# A nanobody against the Rcc01079 spike base protein

A phenylalanine on a strand of the target, a bacterial spike base protein of the RCAP_Rcc01079 family, lay at the centre of this binding site. The starting nanobody (VHH) surrounded it with residues from its framework and from each of its complementarity-determining regions (CDRs). All structures and outcomes described here were computed, and none was tested by experiment.

Target sequence: MAASRKPVTDSANATAPASGFAAITPHDSTDLTYVTRGVYVGGAGNIVAVDERNNPVTFTGVTAGTVLPIRVRRINSTSTTATSLVALW

Starting nanobody: QVQLVEYGGGSVQAGGYLRLSCVASGSSFRILVMGWYRQAPGKERELVASIFITGITFYADSVKGRFTISRDNAKNTVYLQMNSLKPEDTAVYYCAAVTDSTKNGSYWGQGTQVTVSS

Residues are numbered sequentially along each chain, with no antibody numbering scheme. The phenylalanine, target F21, was met by binder V33, Y37, L47, S50, A96 and V98. Binder Y37 also formed a hydrogen bond to its backbone, and binder S106 formed one to the backbone of target A23. On a neighbouring patch, binder L32, F52 and T54 gathered around target Y40, with L32 and F52 also reaching target V86.

## CDR3 and CDR2

The first design combined A97L and D100Y in the binder's CDR3, and the pair was predicted to be strongly affinity-reducing. Binder A97 had only grazed target F21, as D100 had target S84. The variant could not be placed on the target with confidence. Both edits added bulk, which may have disturbed the loop, but their effects could not be separated. The starting nanobody remained the running best.

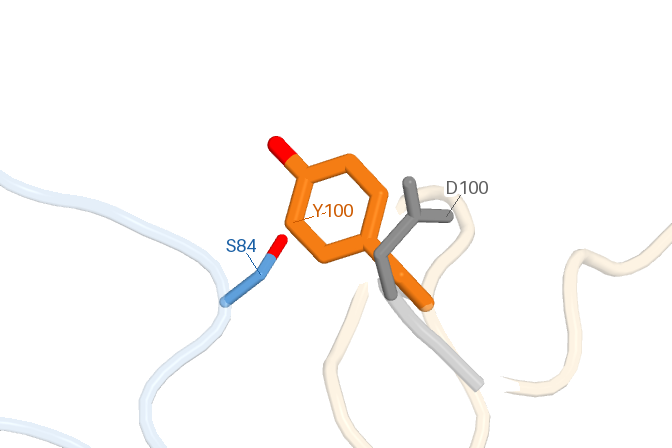
The D100Y edit near target S84, with the old side chain in gray, the new one in orange and the target in blue. In every panel, a dashed line is a polar contact in that particular model; the text follows the consensus of the predictions, so the two can differ.

Under I56Y, predicted affinity for the target went down, and the edit was dropped. Binder I56, in CDR2, had brushed target G65 and V67. No reliable binding geometry emerged for the tyrosine variant, so it is only an inference that a large ring with a polar tip suited this small nonpolar patch poorly.

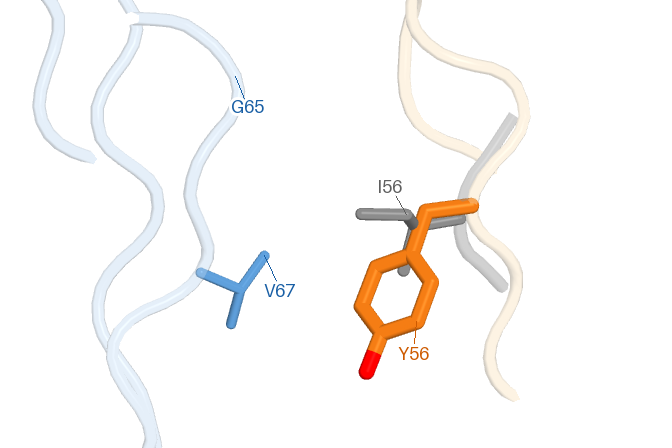
The I56Y edit beside target G65 and V67.

Given V98M and D100N, the nanobody was expected to bind far worse, and neither edit was kept. Binder V98 had rested against target F21, A22 and A23, whereas D100 had hardly reached target S84. The variant's position on the target was uncertain. Replacing a compact, well-seated valine with a long methionine seems the likelier cause, although the lost charge at position 100 may have contributed.

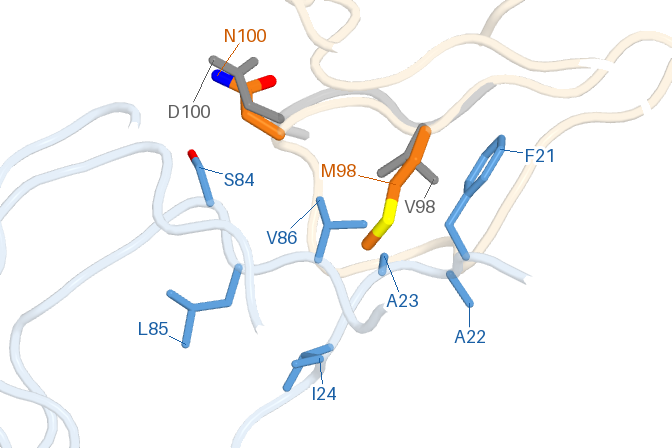
V98M and D100N, laid onto the earlier design's pose, with target F21 to I24 and S84 to V86.

Versus the running best, the variant with F52Y and F58N was predicted to be the weaker binder, and it was set aside. Binder F52 had lain against target Y40, V86 and L88, while F58 had made no lasting contact. No dependable pose was found after the edits. A hydroxyl may have been unwelcome among the nonpolar groups around position 52, or the ring at 58 may have supported CDR2.

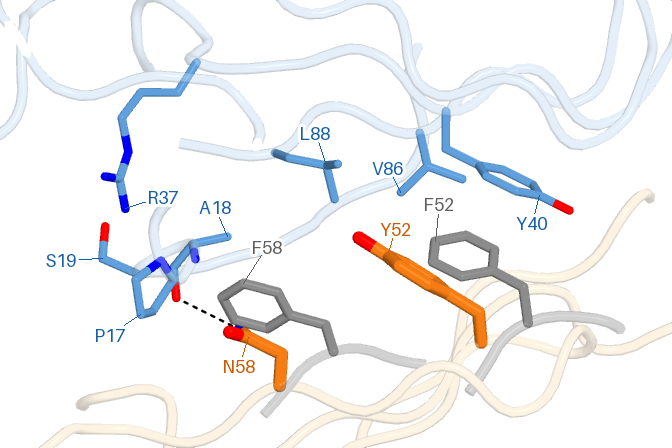
F52Y and F58N, with target residues including S19, Y40, V86 and L88.

## The rims around target F21 and Y40

When S106N was applied, modelled binding persisted about unchanged, and serine stayed. Binder S106 had hydrogen-bonded to the backbone of target A23, whereas asparagine bonded to the backbone of target F21 and leaned against that residue. Binder T102 and G105 gained contacts with target A23, as did binder K103 with target T25, but binder L32 and F52 lost their hold on target V86. The gains and losses may have cancelled.

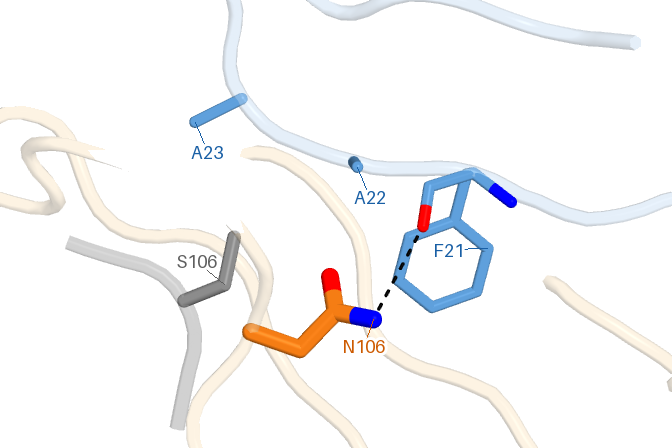
The S106N edit beside target F21, A22 and A23.

After L32Q in CDR1, predicted affinity held, and the edit was not carried forward. The leucine had touched target Y40, S84 and V86. Glutamine kept Y40 and S84, added a hydrogen bond to Y40 and gave up V86. Elsewhere, binder D100 gained a hydrogen bond to target S84, while binder F52 parted from target V86 and binder T54 from target Y40. Polar bonds apparently replaced nonpolar packing at no net profit.

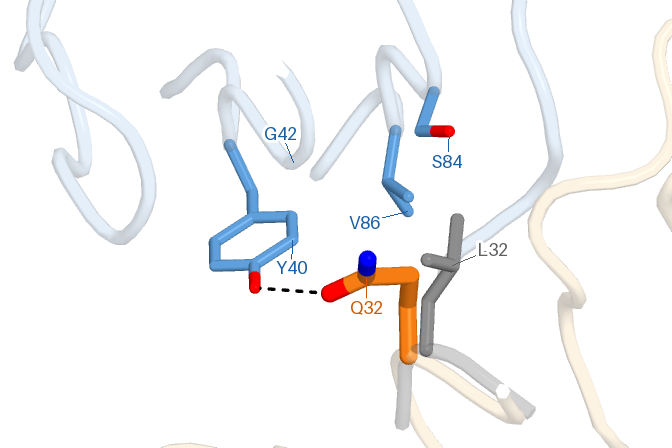
The L32Q edit among target Y40, G42, S84 and V86.

The next edit, V33P, was computed to be strongly affinity-reducing and was discarded. Binder V33 had sat against target F21, and the proline variant had no convincing placement. Proline removes a backbone hydrogen-bond donor and restricts the chain's angles, so it may have distorted this wall of the pocket around F21.

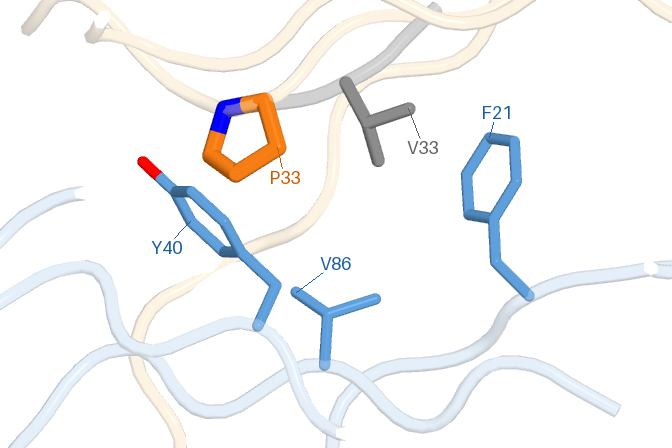
The V33P edit with target F21, Y40 and V86.

Under S106P, predicted affinity went up, and this design became the running best. The serine's hydrogen bond to target A23 gave way to a proline ring lying against target F21 and A22. Binder T102 also settled against target A23, and the backbone of binder K103 bonded to target T25. Those added contacts had also appeared with S106N, so they were probably not sufficient alone. Proline may have helped by offering nonpolar surface while stiffening CDR3 in a suitable shape.

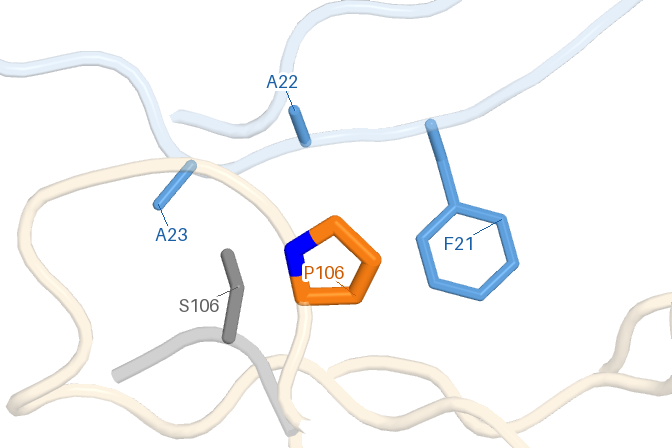
The S106P edit beside target F21, A22 and A23.

Given V98L and P106Y, the new running best was expected to bind far worse, so both edits were rejected. Binder V98 and P106 had shared target F21 and A22, with V98 extending to A23. With both enlarged, no trustworthy complex was obtained. Crowding along the target strand is a plausible reason, as is the loss of proline's rigidity.

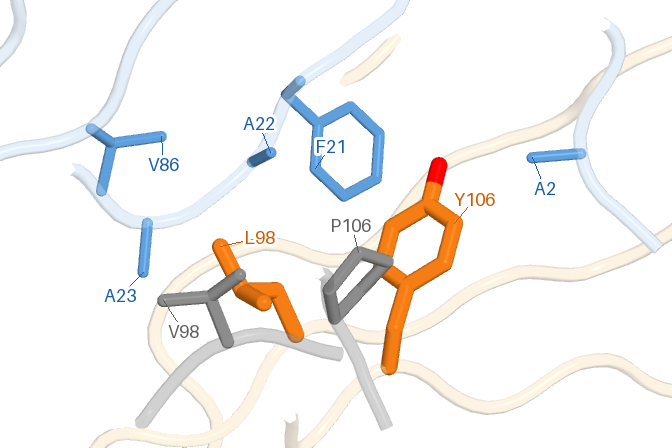
V98L and P106Y, with target residues including F21, A22, A23 and V86.

## The Y40 patch and the floor of the F21 pocket

Versus the running best, the variant with F52V and D100E was predicted to be the stronger binder, and both edits were carried forward. Binder F52 had by then been touching target Y40 and L88, and valine retained only Y40. Binder E100, like the aspartate before it, just skimmed target S84.

New packing appeared between binder V33 and target V86, binder I53 and target Y40, and binder I56 and target V67, although binder P106 drew away from target F21. The smaller residue at 52 may have let its neighbours approach the target, but neither edit was tried alone.

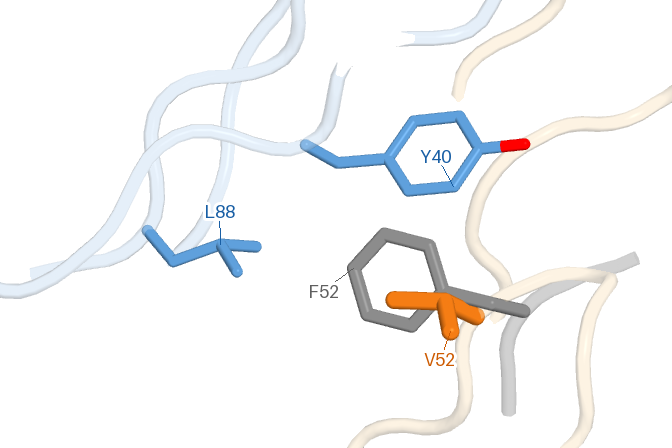
The F52V edit beside target Y40 and L88.

When G35F was applied, modelled binding weakened greatly, and glycine was retained. Binder G35 had been in only faint contact with target F21, and the variant found no well-defined pose. The space left by glycine's lack of a side chain was probably needed for the target's ring.

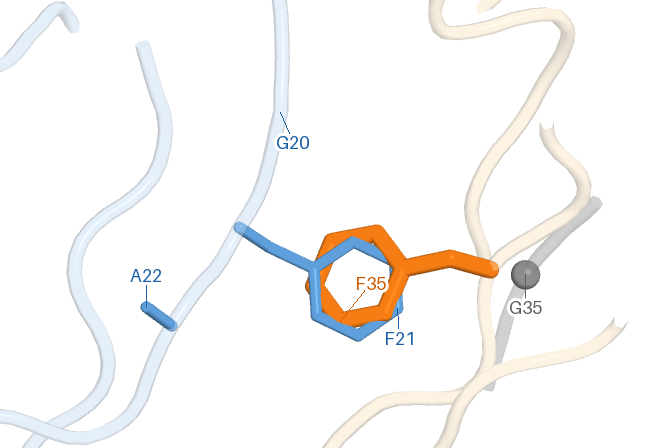
G35F, laid onto the earlier design's pose, with target G20, F21 and A22.

As a result of I53N, predicted affinity increased, giving a new running best. Binder I53, in CDR2, had made nonpolar contact with target Y40, and asparagine formed a hydrogen bond to it instead. Tyrosine offers both a ring and a hydroxyl. With binder L32 and V52 already supplying packing, a polar partner was plausibly the better use of this position.

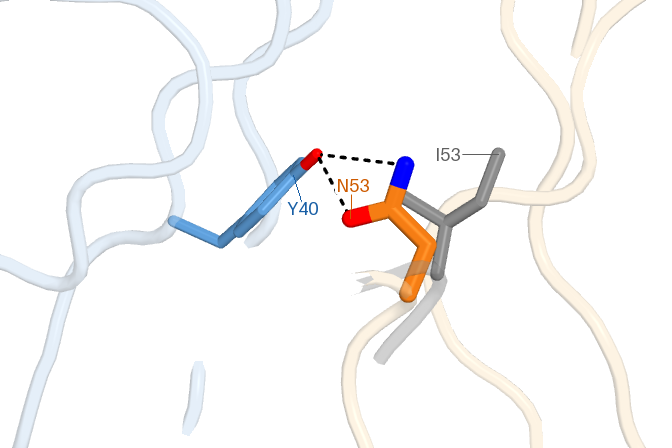
The I53N edit beside target Y40.

## Along CDR1 and CDR3

The edit F29T was predicted to be affinity-neutral and was not adopted. Neither phenylalanine nor threonine at this CDR1 position made a persistent contact with the target, which fits the indifference to so large a change in side chain.

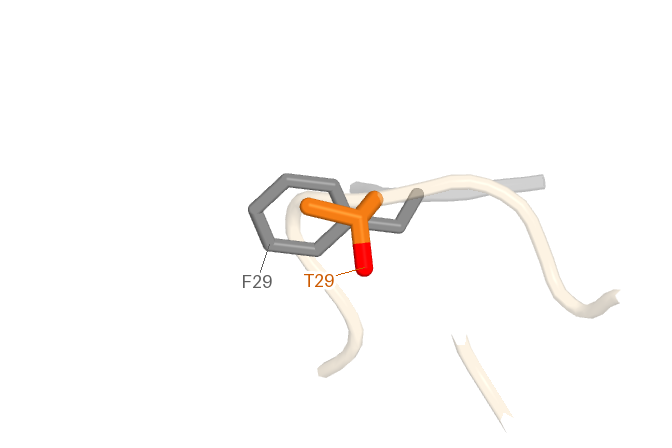
The F29T edit, with no target residue close enough to be drawn.

Under G105E, computed affinity rose, and the edit joined the running best. Binder G105, in CDR3, had lightly touched target A22, whereas the glutamate had no regular partner on the target. Its own contacts therefore did not explain the gain. Binder P106 did return to target F21, which suggests that replacing a flexible glycine may have steadied the loop.

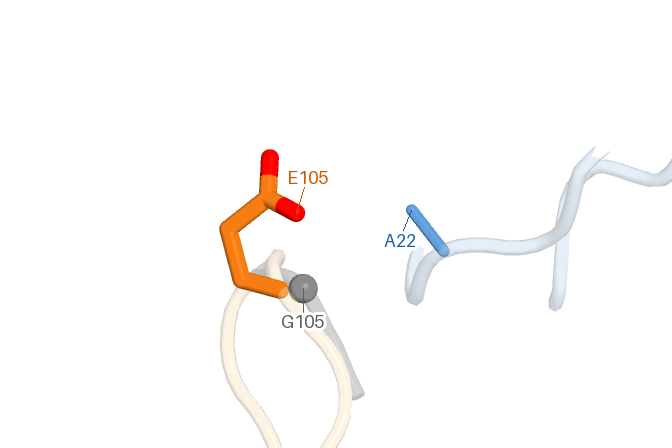
The G105E edit near target A22.

Given A97M, the nanobody was expected to bind much as before, and alanine stayed. Both side chains made only glancing contact with target F21. Position 97 could thus accept a longer residue, which hints that bulk there was not the whole reason for the loss with A97L and D100Y. Leucine is branched, however, and was tried in a different background.

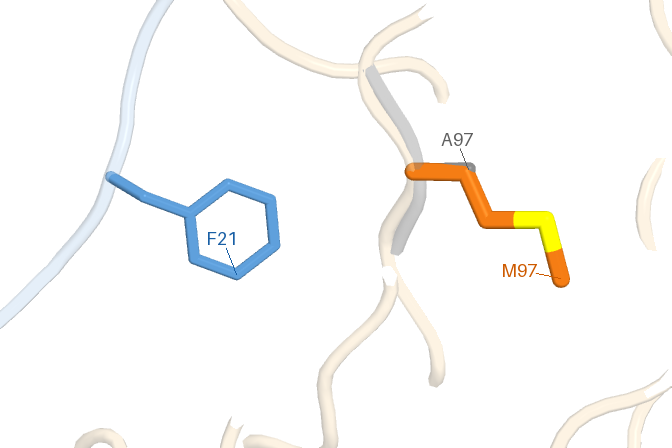
The A97M edit near target F21.

Versus the running best, the G35Y variant was predicted to be much the weaker binder and was dropped. Where glycine had scarcely met target F21, tyrosine left the complex without a credible arrangement. As with phenylalanine, the ring probably took up room that the target needed.

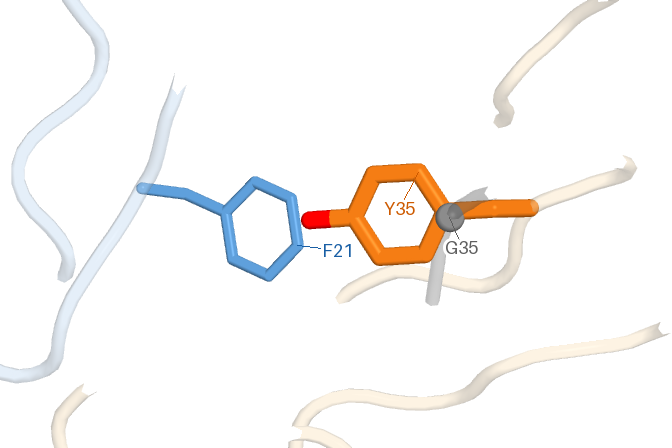
The G35Y edit beside target F21.

When N104Q was applied, modelled binding stayed about level, and the running best was unchanged. Binder N104 and Q104 made the same backbone-to-backbone hydrogen bond with target A23. Since that bond used no side-chain atoms, an extra methylene would be expected to matter little.

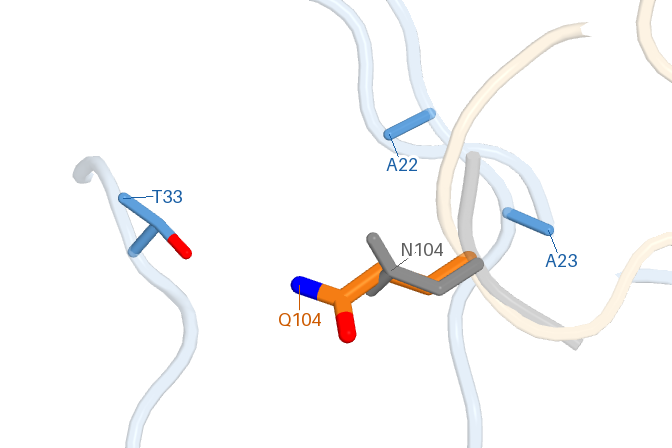
The N104Q edit with target A22, A23 and T33.

As a result of G35M, predicted affinity decreased sharply, and glycine was again kept. Binder G35 had sat just within reach of target F21, and the methionine variant could not be reliably positioned. A flexible chain thus shared the fate of the aromatic rings, pointing to size as the likely problem. Small replacements were not tried.

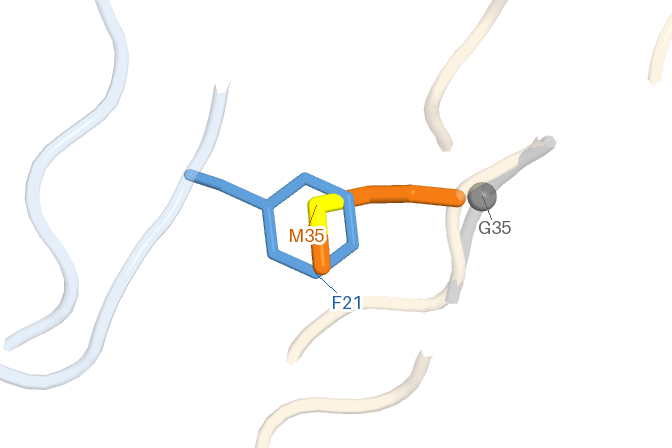
G35M, laid onto the earlier design's pose, with target F21.

## The whole interface

The best design overall carried F52V, I53N, D100E, G105E and S106P. It was predicted to bind far better than the starting nanobody, and its interface was modelled with confidence.

Final nanobody: QVQLVEYGGGSVQAGGYLRLSCVASGSSFRILVMGWYRQAPGKERELVASIVNTGITFYADSVKGRFTISRDNAKNTVYLQMNSLKPEDTAVYYCAAVTESTKNEPYWGQGTQVTVSS

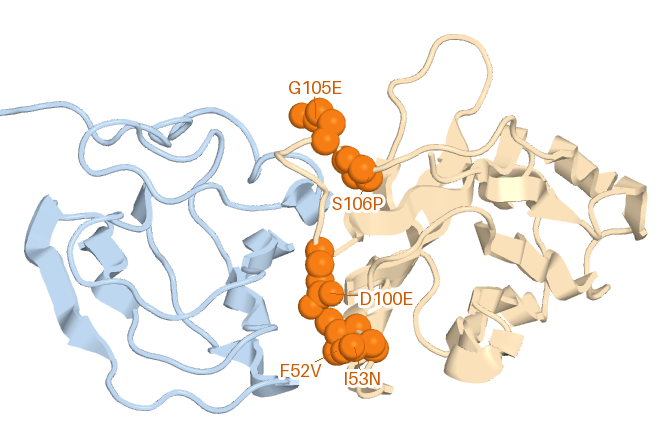
The final complex, with the target in pale blue, the binder in pale orange and the side chains that differ from the start as orange spheres.

The predictions favored an open pocket for target F21, lined by binder V33, Y37, L47, S50, V98 and P106, with Y37 also bonding to the target backbone and glycine at 35 leaving room. Along target A23 to T25, they favored a CDR3 that packed through T102 and made backbone hydrogen bonds through K103 and N104, with glutamate at 105 and proline at 106 possibly setting its shape.

Around target Y40, they favored aliphatic side chains at binder 32 and 52, although V52 was assessed only together with E100 and glutamine did about as well at 32. Position 53 did better with a hydrogen-bonding amide. At the edges of the final interface, binder I56 and F58 covered target V67, F58 also reached target L88, and binder R30 bonded to the backbone of target G42.

The predictions argued against bulky residues at binder 35, proline at 33 and tyrosine at 56. They also argued against enlarging V98, though that evidence came only from paired edits. Overall, they favored compact side chains that left room for the target's aromatic rings, with polar groups placed to meet its backbone and Y40.